The target is a bacterial protein containing a gamma-butyrobetaine hydroxylase-like N-terminal domain, and the sequence here may cover only one domain: MGLLDKIQPKKPQPKPTALSFDDDGNLLVRWDDGRESKFPPRWLRARCPCAECVEEWSGRRMVDEAQVKVDVKPQGMDEVGRYAMQVRWSDGHDTGIYSWDYLLKIRDEQP

The binder is an antibody Fv, which starts as: VH: QITLKESGPTLVKPTQTLTLTCTVSGFSLTTYGVHWIRQPPGKALEWLGVILRKGELKYNAAFMSRLTITKDNSKNQVVLTMNNMDPVDTATYYCARLDYVIRGFDYWGQGTLVTVSS VL: DIQMTQSPSSLSASVGDRVTITCKASQDIDDKLAWYQQKPGKAPKLLIYDASWLYTGVPDRFSGSGYGTDFTFTISSLQPEDIATYFCQQLSGDSLTFGQGTKLEIK

The site includes a loop running from P49 to G59, a helical face carrying D101, Y102, L104, K105 and D108, the strand residue Y83, and an N-terminal stretch around Q13. Target residues have no prefix, while H: and L: mark the antibody's heavy and light chains, each numbered sequentially. All structures and outcomes below are computed, so a gain or loss describes a predicted interface and never a measured affinity. Each design is compared with the parent, meaning the best design so far.

The first design makes H:L52F in CDR-H2, where the leucine rests against E56 and W57. The result is a predicted loss. Phenylalanine reaches the same residues, but the distant hydrogen bond from L:Y49 to Q13 disappears, so the larger ring may disturb how the whole Fv sits.

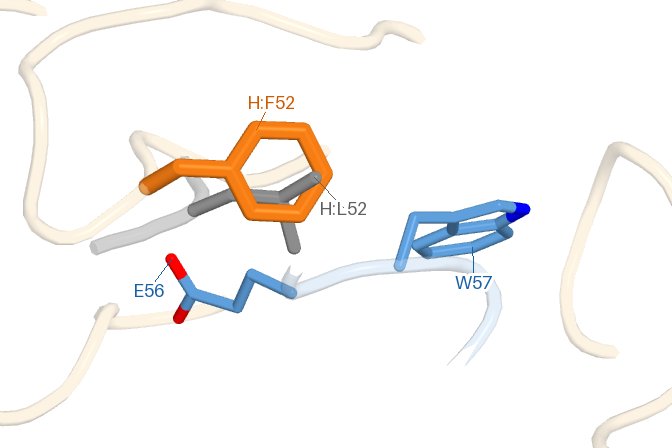
H:L52F beside E56 and W57, with the old side chain gray, the new one orange and target residues blue. These views use one predicted model apiece and draw its polar contacts as dashes; only those that persist from model to model count as bonds in the text.

Next, H:L52F is paired with L:L54R, at a CDR-L2 leucine whose backbone hydrogen-bonds to Q13. This also gives a predicted loss. The complex has no reliable modelled arrangement, so contacts cannot explain it.

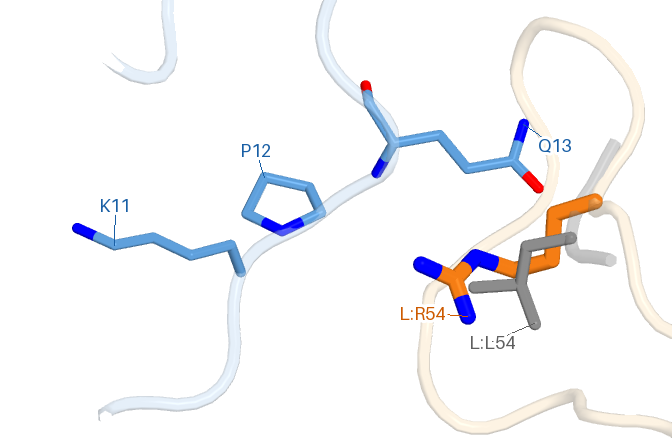
L:L54R near K11, P12 and Q13.

H:Y100R replaces a CDR-H3 tyrosine that hydrogen-bonds to the P49 backbone and lies against P49, V54 and E56. With it comes L:D94N, at a CDR-L3 residue that only grazes W57. The pair brings a predicted gain and becomes the parent. The Fv shifts: H:R100 lies against A51 and V54, H:V101 reaches P49, and L:Y49 hydrogen-bonds to D101. H:R53 trades its bonds to the C50 and V54 backbones for one to A51. Since L:N94 remains peripheral, the long, flexible arginine is the likelier cause, though the substitutions are not separated.

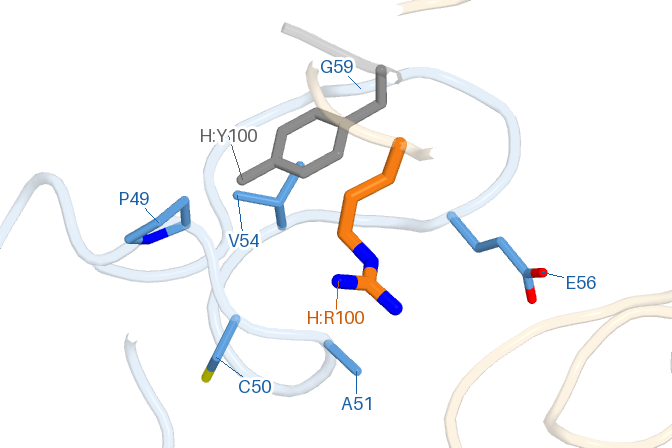
H:Y100R among P49, A51, V54 and E56.

The following design combines H:R53P and L:D50N. The CDR-H2 arginine bonds to the A51 backbone and, through its own backbone, to E56, while the CDR-L2 aspartate forms a salt bridge with K105. A large predicted loss follows, with no dependable placement of the Fv. Proline lacks a backbone NH and asparagine lacks a charge, so either could be responsible.

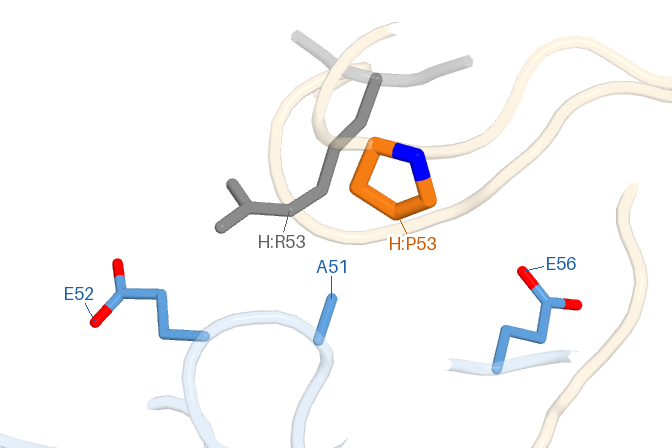
H:R53P near A51, E52 and E56.

H:R100L changes only the arginine lying against A51 and V54. The predicted loss is large. Leucine contacts E56 instead, and the Fv shifts again, giving up the recently acquired contacts of H:R53, H:V101 and L:Y49. A short, branched hydrocarbon apparently cannot support the arrangement that arginine does.

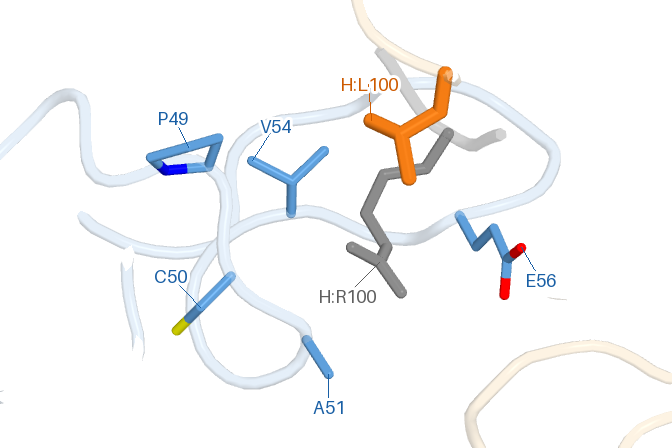
H:R100L with A51, V54 and E56.

Another design restores the tyrosine with H:R100Y and adds H:R53H, replacing both arginines that touch A51. It comes out as a predicted loss. Tyrosine again bonds to the P49 backbone, while histidine keeps the backbone bond to E56 but loses the bond to A51. Arginine's reach may suit this loop better at either position or both.

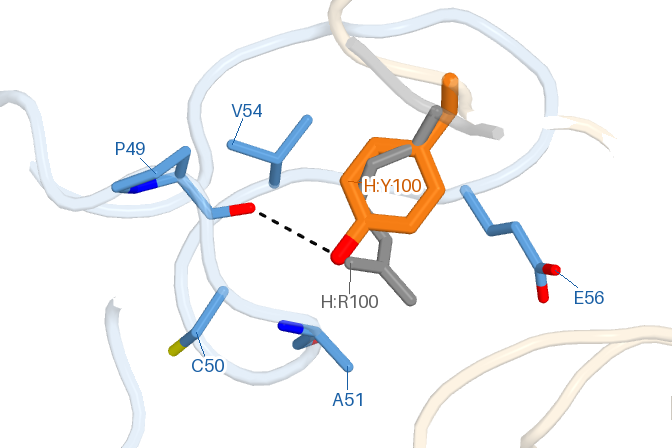
H:R100Y alongside P49, A51, V54 and E56.

In CDR-L2, L:W53Y replaces a tryptophan touching Q13, D101, L104 and K105, and L:L54Q replaces the leucine whose backbone bonds to Q13. Together they yield a predicted gain, and both carry forward. Tyrosine stays against L104 and K105 and adds a hydrogen bond to D108, while glutamine keeps the backbone bond and also nestles against Q13. H:R100 gains a bond to the P49 backbone too. Polar groups plausibly suit this polar surface, although neither substitution can be credited alone.

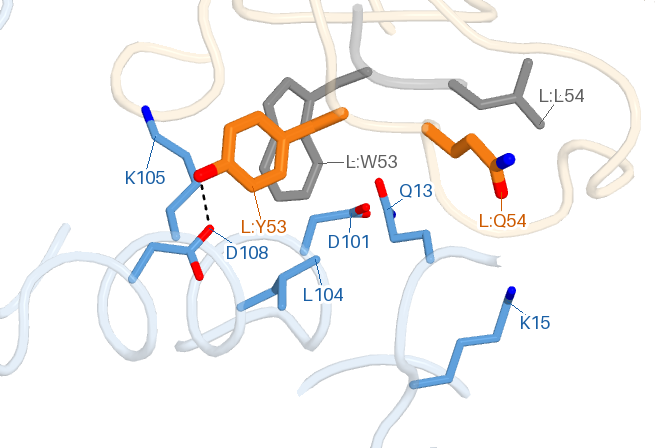
L:W53Y and L:L54Q with Q13, L104, K105 and D108.

H:L52R then puts a charge on the position touching E56 and W57, while L:Q54N shortens the side chain beside Q13. This is a large predicted loss. An arginine near E56 might look attractive, but no trustworthy pose emerges to show what either substitution does.

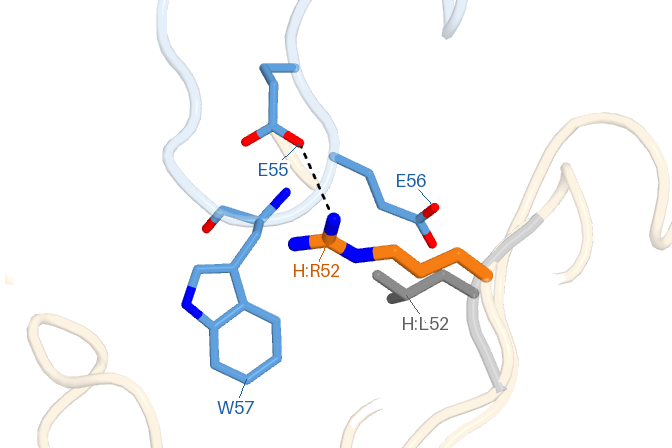
H:L52R near E55, E56 and W57.

H:L52F returns at the E56 and W57 contact, now with L:Y53F, at the tyrosine that bonds to D108. The design takes a large predicted loss. H:F52 keeps its neighbours, but L:F53 retains only L104, and L:Y49 loses its bond to D101. H:L52F alone costs less on the starting design, which suggests that the missing hydroxyl adds to the damage.

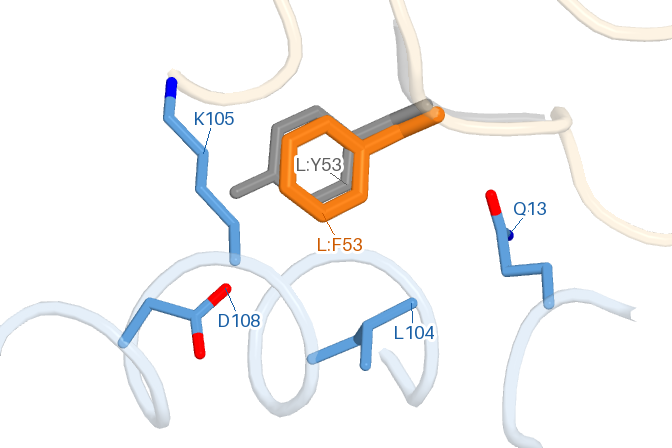
L:Y53F facing L104, K105 and D108.

H:I102P alters a CDR-H3 residue that brushes D101, Y102 and K105, and L:Q54R alters the glutamine against Q13. The outcome is a predicted loss. Arginine preserves the Q13 contacts, but proline makes no lasting contact, and neighbouring H:R100 and H:V101 lose interactions with P49. Proline may be reshaping CDR-H3, though its effect is not isolated.

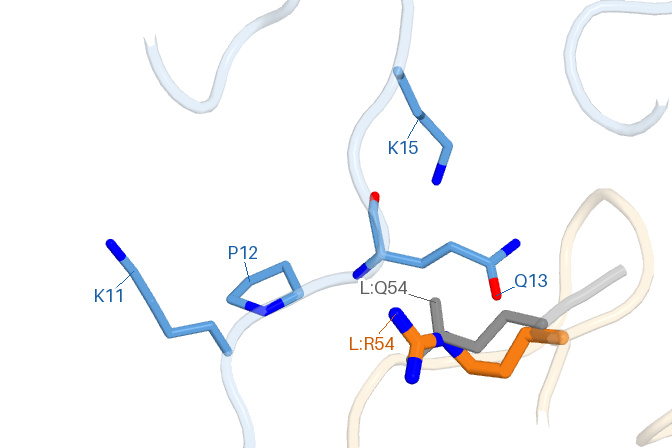
L:Q54R beside P12, Q13 and K15.

H:G33S adds a side chain to a CDR-H1 glycine whose backbone bonds to E56. A large predicted loss results. Serine still hydrogen-bonds to E56, but H:R53 switches partners, leaving the A51 backbone, and H:R100 loses its P49 bond and C50 contact. Even a small side chain probably crowds this spot.

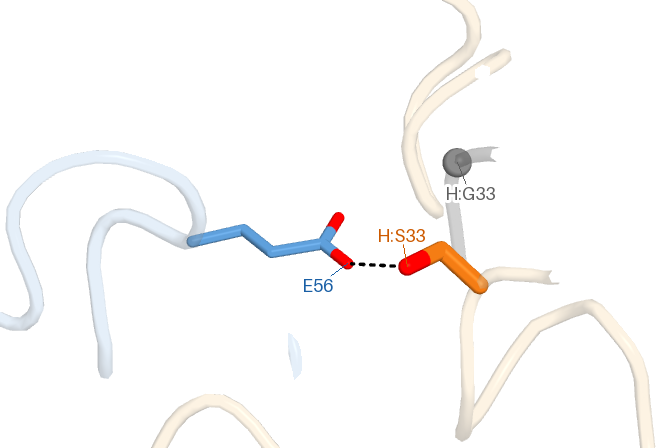
H:G33S next to E56.

The framework substitution L:Y49W replaces a tyrosine that hydrogen-bonds to D101 and lies against D101 and K105. It earns a predicted gain and becomes the parent. Tryptophan covers the same residues without those hydrogen bonds, while H:I102 settles against D101 and Y102 and H:R53 forms a salt bridge with E52. The broader ring seems to improve the overall fit enough to outweigh the lost bonds.

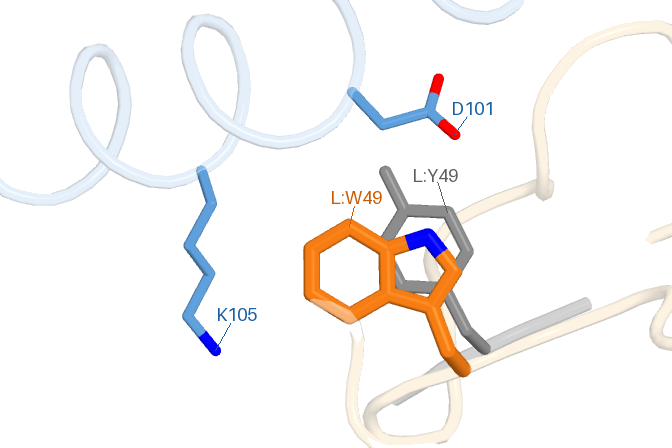
L:Y49W against D101 and K105.

L:D31Y replaces a CDR-L1 aspartate that forms a salt bridge with K105. The prediction is essentially unchanged, so the parent stays. Tyrosine only skims K105, and the H:R53 bridge to E52 is lost. L:D50 also pairs with K105, which may make this aspartate dispensable.

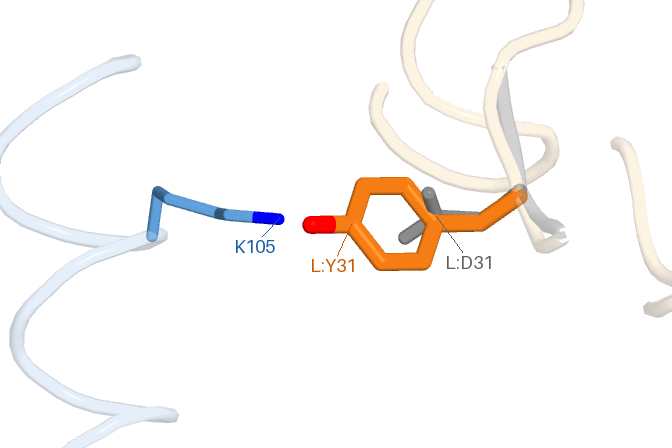
L:D31Y near K105.

H:L52S shrinks the leucine against E56 and W57, and L:Y53F removes the hydroxyl that bonds to D108. The combination produces a large predicted loss. Serine leaves W57 and hardly reaches E56, while phenylalanine keeps L104 and K105 but loses D108. Weaker contact with both the loop and the helix is the likely reason.

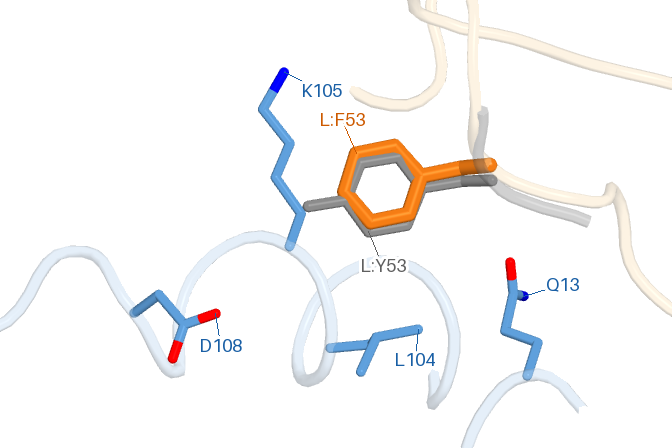
L:Y53F with Q13, L104, K105 and D108.

L:Y53W and L:Q54R change the tyrosine bonded to D108 and the glutamine against Q13. They register a predicted loss. Tryptophan touches Q13, L104, K105 and D108 but makes no hydrogen bond to D108. Arginine keeps the Q13 contacts, although the salt bridge from L:D60 to K15 goes. The missing hydroxyl may matter, as may extra positive charge near a lysine-rich stretch.

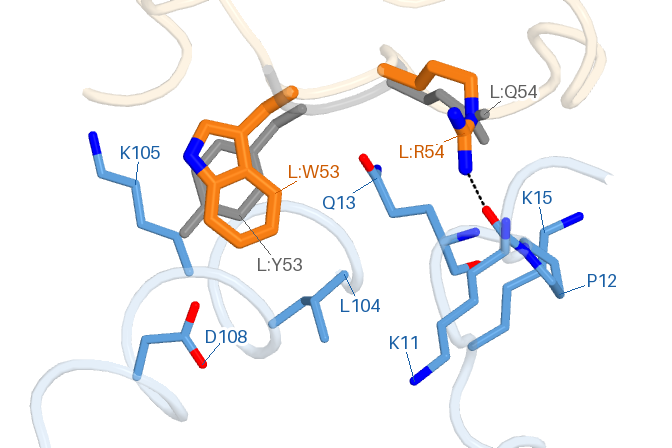
L:Y53W and L:Q54R among Q13, K15, L104, K105 and D108.

In CDR-H3, H:V101Y enlarges a valine touching P49, V54 and Y102, and H:R103H replaces an arginine bonded to the E56 and W57 backbones. The predicted loss is large. Tyrosine finds a hydrogen bond to E109 but leaves P49, histidine merely brushes G59, and H:I102 loses its packing against the helix. The new bond apparently cannot make up for the lost fit.

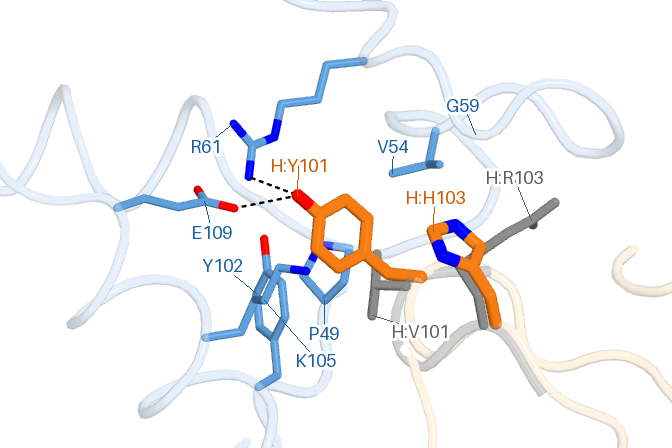
H:V101Y and H:R103H with P49, V54, G59, Y102 and E109.

The best design overall carries H:Y100R, L:Y49W, L:W53Y, L:L54Q and L:D94N. It is a large predicted gain over the start, with a confidently modelled interface. Its sequence is: VH: QITLKESGPTLVKPTQTLTLTCTVSGFSLTTYGVHWIRQPPGKALEWLGVILRKGELKYNAAFMSRLTITKDNSKNQVVLTMNNMDPVDTATYYCARLDRVIRGFDYWGQGTLVTVSS VL: DIQMTQSPSSLSASVGDRVTITCKASQDIDDKLAWYQQKPGKAPKLLIWDASYQYTGVPDRFSGSGYGTDFTFTISSLQPEDIATYFCQQLSGNSLTFGQGTKLEIK

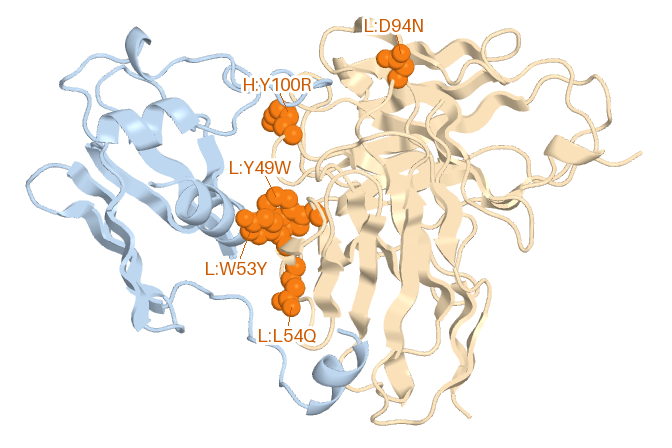
The final complex, with the target pale blue, the binder pale orange and side chains that differ from the start as orange spheres.

Against the target's P49 to G59 loop, the predictions favor long side chains that can hydrogen-bond to backbone, supplied by H:R53, H:R100 and H:R103. They also favor glycine at H:33 beside E56, a compact H:V101, and a medium-sized hydrophobic H:L52, which surrounds W57 together with H:W47, H:V50, H:K58 and L:L96. On the helix, they favor a broad ring at L:49, a tyrosine at L:53 to reach D108, and an acid at L:50 for K105, with neutral, polar L:Q54 beside Q13.

Single substitutions support the preferences at H:33, H:52, H:100 and L:49, while the rest depend on paired changes or modelled contacts. The predictions argue against serine at H:33, phenylalanine at H:52 and leucine at H:100 and, less directly, against prolines in the contacting loops or removing the L:Y53 hydroxyl.